Interviewer: What is the target?

Designer: A DUF2093 domain-containing protein from Alphaproteobacteria, possibly just one domain of it.

Interviewer: The target sequence is: MNSNLEKCAVIELYHGQFKIIEPGDYVLCSITKEKIPLEDLKYWNVDLQEIYSGPDVALKRYKEINEI

The starting nanobody is: QVQLQESGGGLVQAGGSLTLSCAVSGLTFRTYAIGWFRQAPGKEREFVAAIITLTGRTYYTDSVKGRFTISRDNAKNTVFLQMNSLKPEDTAVYYCAAVRIGTGGKVDGDGDYDYWGQGTQVTVSS

Predicted structure:
């Protein structure tokens, strides 16, 4: 795999795991748009299929979606 | 070649109902979210509703909750927006749009949507 993060993957998100649909090196945070190498991806919303770069981003988005 | 084609717009009296359709071709339907956005004259385009085709999860802006329902028919690659209890403030051009899930799209962010239809006019008279 190219460590330069040259190709954006397409993935499907599930509880506890994700499935690679189209191979690539990274995905984007749905909120900040920062590149997340697939090996570092830890935070996501399964129902909305949104991807988050970290726990602070995920929490903020969770509050937005649930109006808290 | 990706195409989104809206239909079902028209003139309706306040309190009435209308169903919009969005026919989608040229993409893998299950890997996208399909959203409806609307733009009234002199206003910025705003998010209305979206459906995540993979999970069936729906998401609505507050002003349409309880009145609008988004749904899908995966066999026909079509998304519907059922609009009930229509108000004059719902008058707008309605656009369907598609954003790739699983690459970092935000479901209610119009700047994230890659493909757009031409729009269909909905006019609600009092």

Where is the site?

Designer: It spans the target's strands around Ile11, Glu22, Leu28 and Lys33, loop residues including Asp47 to Glu50, and a helix bearing Arg61 and Ile65. Numbering is sequential along each chain, without an antibody scheme. Every structure here, and every gain, loss or tie, is computed rather than measured.

Interviewer: Each candidate modifies the incumbent, the best binder so far. Take T55Q+K106M. In the binder's CDR2, Thr55 rests against target Asp47 and hydrogen-bonds to its backbone. In CDR3, Lys106 lies along target Ile31 and the similarly charged Arg61.

Designer: This candidate is far inferior by the score, and no reliable pose emerges. Removing a possible repulsion is evidently not enough; longer glutamine may miss threonine's hydrogen bond.

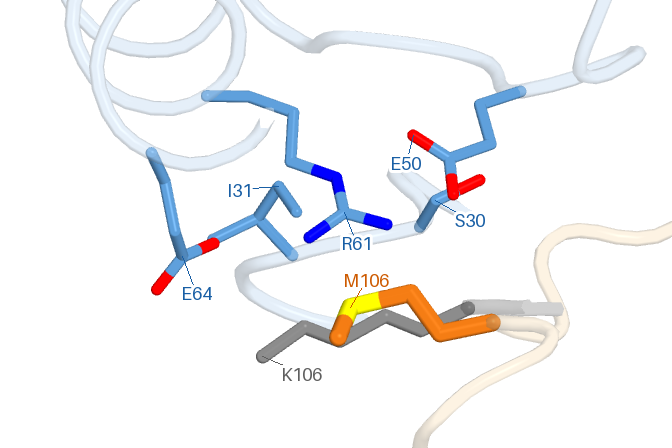
K106M near target Ile31 and Arg61, with the old side chain gray, the new one orange and target residues blue. In every panel, a dashed line is a polar contact in that particular model; a bond that most other predictions lack is treated as absent in the text.

Interviewer: What about I52N+K106P? Binder Ile52, in CDR2, contacts target Leu48 and Gln49, and Lys106 again leaves Ile31 and Arg61.

Designer: The pair is predicted to weaken binding greatly, and the placement is uncertain. Asparagine puts a polar group beside leucine, while proline restricts the loop's backbone. Either could be responsible.

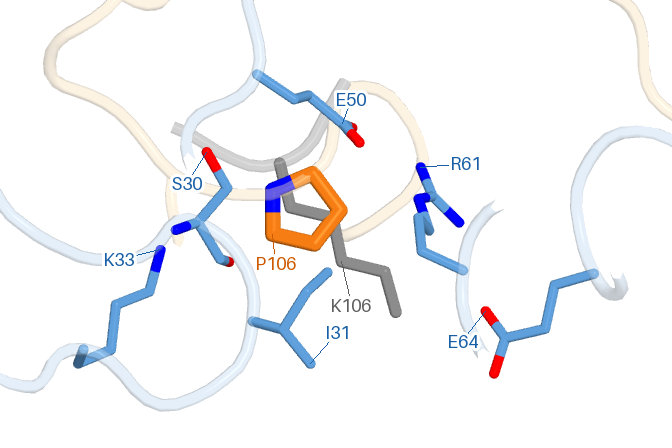
K106P laid onto the incumbent's pose, near target Ile31, Glu50 and Arg61.

Interviewer: And R100W+I101N in CDR3? Arg100 touches target Val10 and forms a salt bridge with Glu22, while Ile101 meets Gln49.

Designer: It is much inferior by the score, without a trustworthy pose. Tryptophan cannot supply the charge pairing, and asparagine offers less nonpolar surface, so both may cost something.

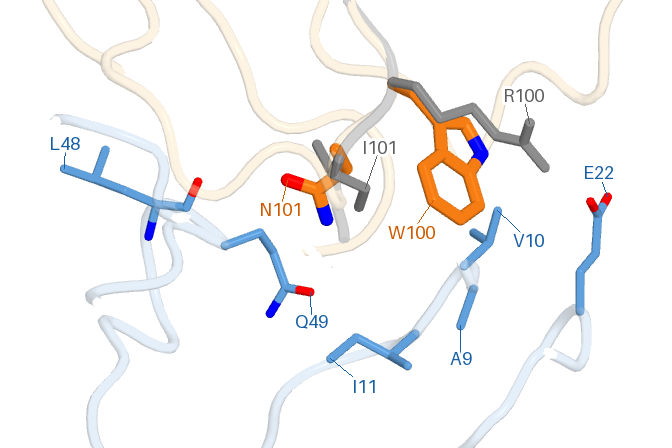
R100W+I101N laid onto the incumbent's pose, near target Val10, Glu22 and Gln49.

Interviewer: How does I101S+D112H fare? Besides Ile101 at target Gln49, it replaces CDR3's Asp112, which is salt-bridged to target Lys33.

Designer: Predicted binding weakens sharply. Ser101 still touches Gln49, but His112 meets Lys33 without a salt bridge. Binder Thr55 and Arg57 also lose their packing against Asp47 and Leu48, respectively. The missing negative charge is one plausible cause.

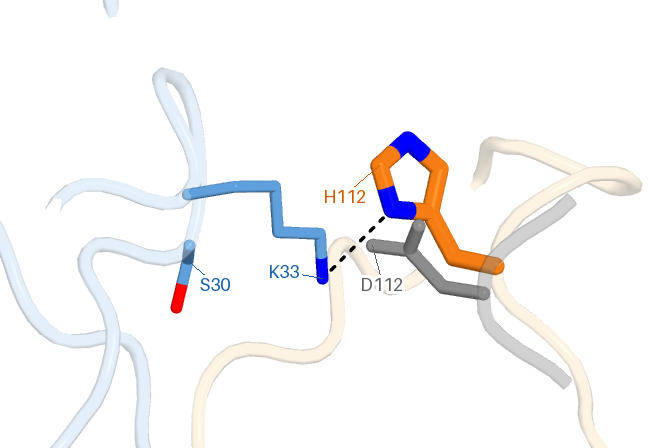
D112H beside target Ser30 and Lys33.

Interviewer: Consider G102S+G104A. These CDR3 glycines hydrogen-bond through their backbones, Gly102 to target Ile11's backbone and Gly104 to Lys33.

Designer: By the score, it is far inferior. Ser102 bonds to Ile11's backbone, but Ala104 only grazes Lys33. Binder Thr103 loses target Cys8, Val10 and its backbone bond with Leu28, and a new salt bridge from Lys106 to target Glu64 does not compensate. This stretch may need glycine's small size and flexibility.

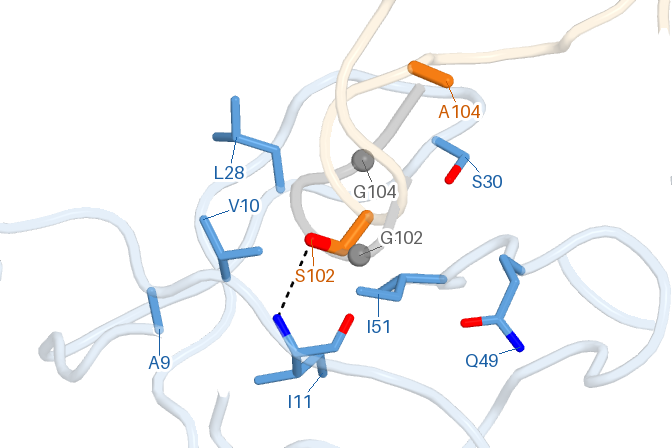
G102S+G104A near target Val10, Ile11, Leu28 and Ser30.

Interviewer: What happens with G105R+K106N? The backbone of CDR3's Gly105 hydrogen-bonds to target Ser30, and Lys106 lies against Ile31 and Arg61.

Designer: It is predicted to weaken binding substantially, with no dependable pose. The positive charge moves along by a residue and lysine's long carbon chain goes, but this pair cannot show which replacement matters.

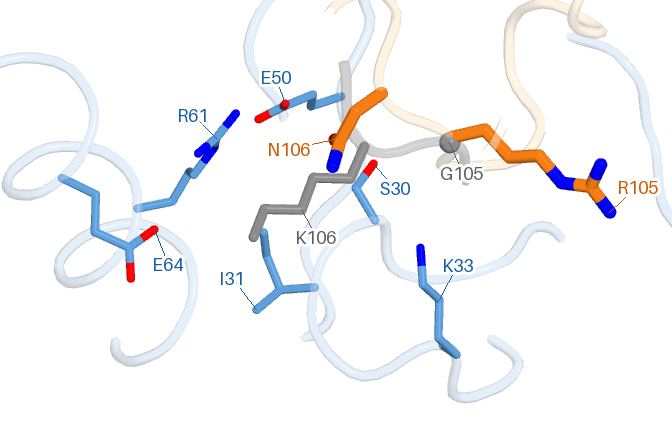
G105R+K106N near target Ser30, Ile31 and Arg61.

Interviewer: And G56S+T103S? CDR2's Gly56 has no lasting target contact. CDR3's Thr103 touches target Cys8 and Val10 and bonds backbone to backbone with Leu28.

Designer: This one is superior by the score and becomes the incumbent, so both serines carry forward. Ser103 keeps the Leu28 bond but drops the packing, Ser56 makes no consistent contact, and Ile52 loses target Gln49. The contacts do not explain the gain. Perhaps the backbone bond matters more than threonine's methyl group, though neither replacement is isolated.

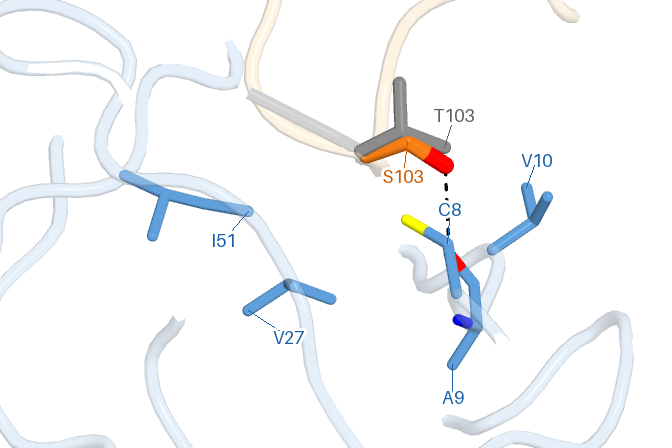
T103S near target Cys8, Ala9 and Val10.

Interviewer: What of K106S+D108Y? Lys106 adjoins target Ile31 and Arg61. CDR3's Asp108 forms a salt bridge with Arg61 but sits near the target's acidic Glu50 and Glu64.

Designer: It is greatly inferior to the new incumbent by the score, and its pose is unresolved. Any relief from repulsion may be outweighed by losing the salt bridge and lysine's packing.

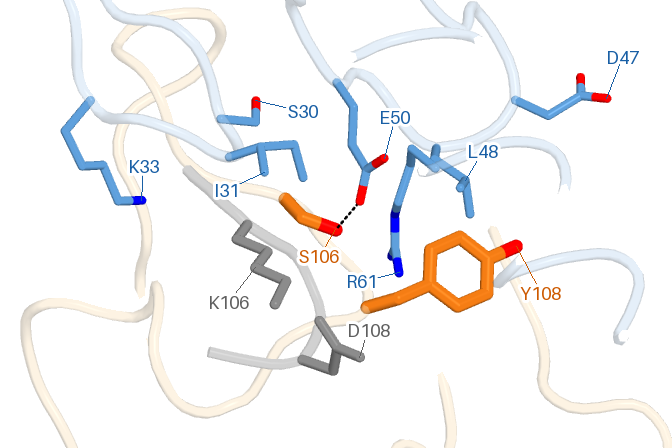
K106S+D108Y near target Ile31, Glu50 and Arg61.

Interviewer: Take G104D+D112W. Both original residues engage target Lys33, Gly104 through its backbone and Asp112 through its charge.

Designer: The prediction is much weaker binding, with no credible placement. An acid at 104 does not appear to stand in for the one at 112, and either new side chain could crowd the loop.

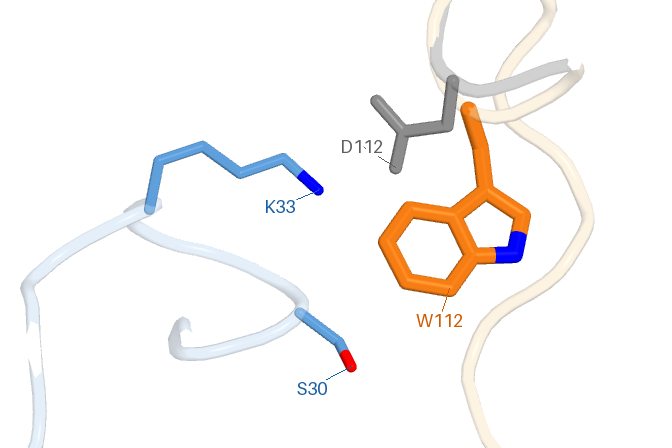
D112W laid onto the incumbent's pose, beside target Ser30 and Lys33.

Interviewer: How about T55V+V107R? Thr55 bonds to target Asp47's backbone. CDR3's Val107 leans on Leu48, and its backbone hydrogen-bonds to Glu50.

Designer: Far inferior by the score, and it cannot be positioned reliably. Valine has threonine's shape without the hydroxyl, while arginine brings bulk and charge to a nonpolar contact. Either might unsettle the hold on this target loop.

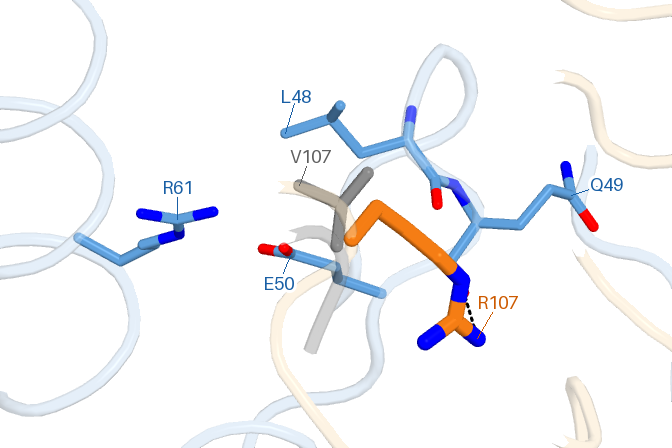
V107R near target Leu48, Glu50 and Arg61.

Interviewer: And Y59V+G102M? CDR2's Tyr59 rests on target Ile65, and Gly102 pairs with Ile11's backbone.

Designer: Together they are predicted to weaken binding markedly. Met102 keeps the backbone bond and adds packing with Val10, Ile11 and Glu12. However, Val59 only brushes Leu48 and Ile65, and binder Val107 loses Leu48. Valine may be too short, or methionine may displace the loop.

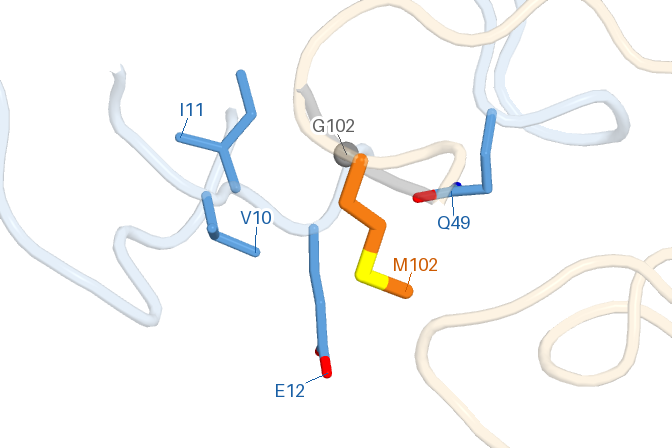
G102M near target Val10, Ile11 and Glu12.

Interviewer: Consider R30S+S103L. Binder Arg30, in CDR1, forms a salt bridge with target Glu12, and Ser103 has the backbone bond with Leu28.

Designer: The candidate is inferior by the score, by a wide margin. Ser30 of the binder has no stable partner, and Leu103 touches target Val10 but loses the Leu28 bond. Added nonpolar contact seems a poor exchange for those polar links.

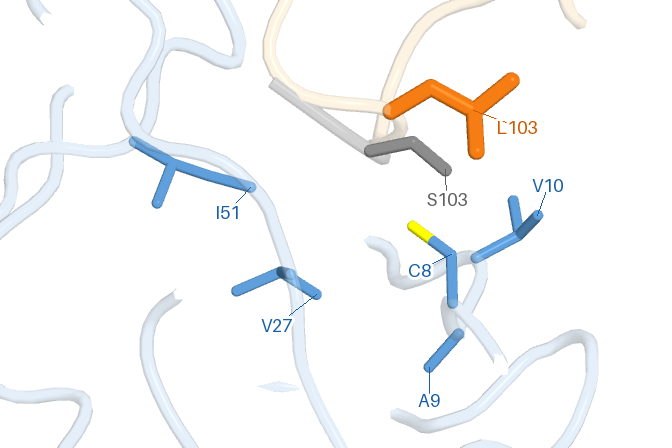
S103L near target Cys8, Val10 and Val27.

Interviewer: What about T53S+G105R? CDR2's Thr53 has no persistent target contact, and Gly105's backbone bonds to target Ser30.

Designer: It is predicted to strengthen binding, and both replacements join the incumbent. Ser53 still has no regular partner, and Arg105 keeps the same backbone bond, so the contacts leave the gain unexplained. Arginine is evidently acceptable here, which casts suspicion on K106N in the earlier pairing, although the background also differs.

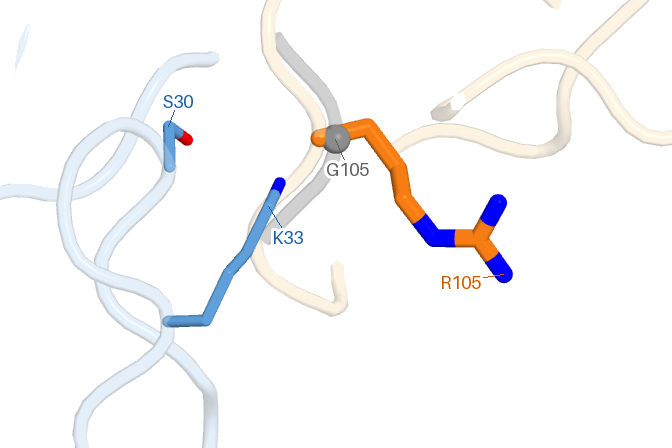
G105R beside target Ser30 and Lys33.

Interviewer: How does Y59L+D112Y compare? Tyr59 contacts target Ile65, and Asp112 pairs with Lys33.

Designer: By the score, it is much inferior. Leu59 keeps Ile65, and Tyr112 lies against Lys33 without a salt bridge. Binder Ile52 regains Gln49, but Ser103 and Gly104 lose their bonds to Leu28 and Lys33, and Val107 loses Leu48. Asp112 may help hold CDR3 in place, consistent with the histidine and tryptophan candidates.

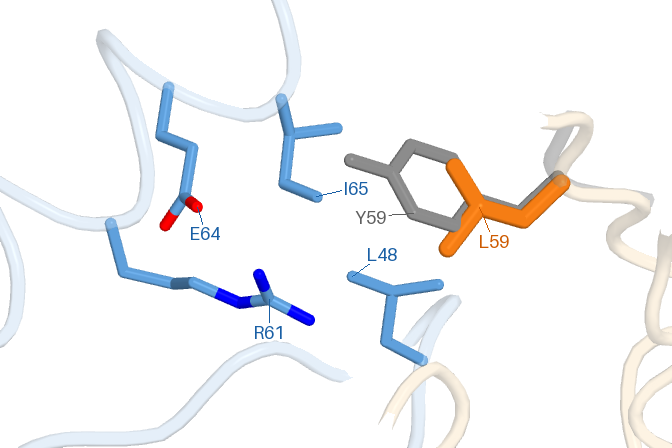
Y59L near target Leu48, Arg61 and Ile65.

Interviewer: And L54V+R105Y? CDR2's Leu54 touches target Glu12 and Gln49, while Arg105's backbone bonds to Ser30.

Designer: Predicted binding weakens considerably. Val54 keeps Glu12 but loses Gln49. Tyr105 retains the Ser30 bond, adds one to Leu48's backbone and touches Gln49, which binder Ile52 also regains. Leucine's reach may matter, but these contacts hardly account for so large a drop.

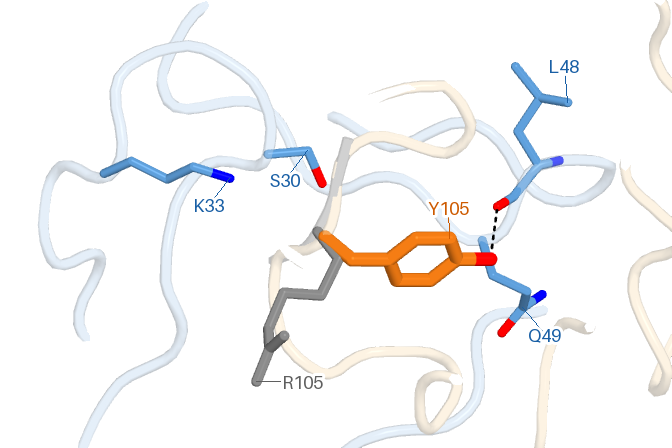
R105Y near target Ser30, Leu48 and Gln49.

Interviewer: What happens with T55A+R57Q? Both CDR2 residues rest against target Asp47, and Thr55 also bonds to its backbone.

Designer: It is far inferior by the score. Gln57 still meets Asp47, but Ala55 loses regular contact. Binder Leu54 loses Gln49, the framework's Lys65 loses its salt bridge with target Glu67, and Ser103 loses its Leu28 bond. With the glutamine and valine candidates, this suggests a need for a short hydroxyl-bearing side chain at 55.

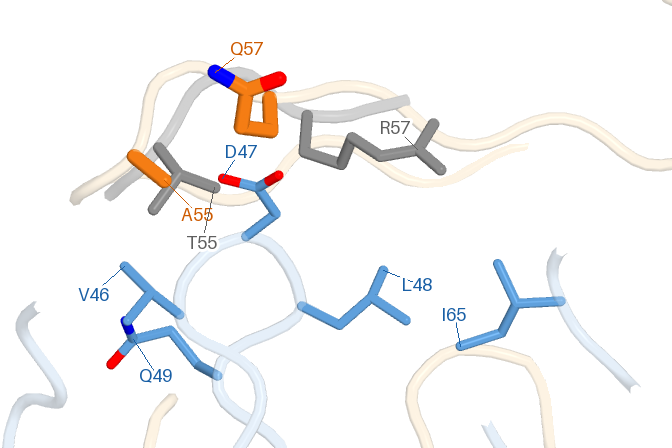
T55A+R57Q near target Asp47, Leu48 and Gln49.

Interviewer: And I101P+K106I? Ile101 contacts target Gln49, and Lys106 contacts Ile31 and Arg61.

Designer: They are predicted to weaken binding greatly. Pro101 and Ile106 keep those partners, and the clash of charges with Arg61 disappears, so the contacts offer no explanation. Proline and branched isoleucine might strain the loop.

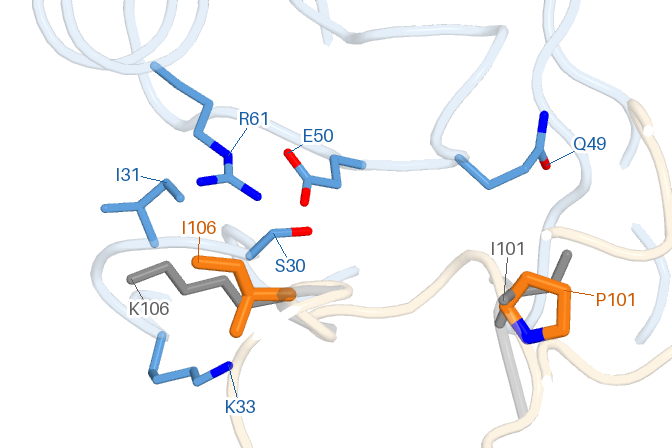
I101P+K106I near target Ile31, Gln49 and Arg61.

Interviewer: Which design is best overall?

Designer: The one carrying T53S+G56S+T103S+G105R. It is far superior to the start by the score, with a confidently predicted interface.

Its sequence is: QVQLQESGGGLVQAGGSLTLSCAVSGLTFRTYAIGWFRQAPGKEREFVAAIISLTSRTYYTDSVKGRFTISRDNAKNTVFLQMNSLKPEDTAVYYCAAVRIGSGRKVDGDGDYDYWGQGTQVTVSS

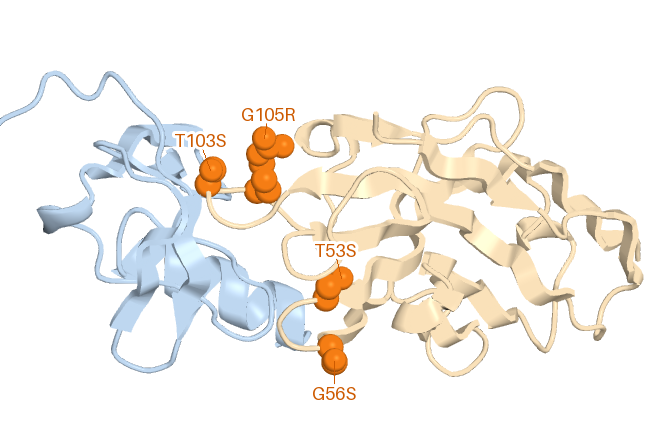
The final complex, with the target pale blue, the binder pale orange and side chains that differ from the start as orange spheres.

Interviewer: So what does this target want from a binder?

Designer: The predictions favor a CDR3 whose backbone, from 102 to 105 and at 107, hydrogen-bonds to target Ile11, Leu28, Lys33, Ser30 and Glu50. That goes with glycines at 102 and 104 and a small serine at 103, while 105 accepts arginine.

They also favor complementary charges: binder Arg30, Arg100 and Lys65 opposite target Glu12, Glu22 and Glu67, and binder Asp108 and Asp112 opposite Arg61 and Lys33. Binder Thr55 supplies a hydroxyl for Asp47's backbone, with Arg57 alongside. Binder Ile52, Leu54, Ile101 and Val107 provide nonpolar surface around target Leu48 and Gln49, and Tyr59 covers Ile65.

The predictions argue against trading salt bridges for aromatic rings, enlarging the glycines at 102 and 104, or removing Lys106 merely because Arg61 is nearby. Since every replacement comes paired with another, these preferences for individual positions remain inferences.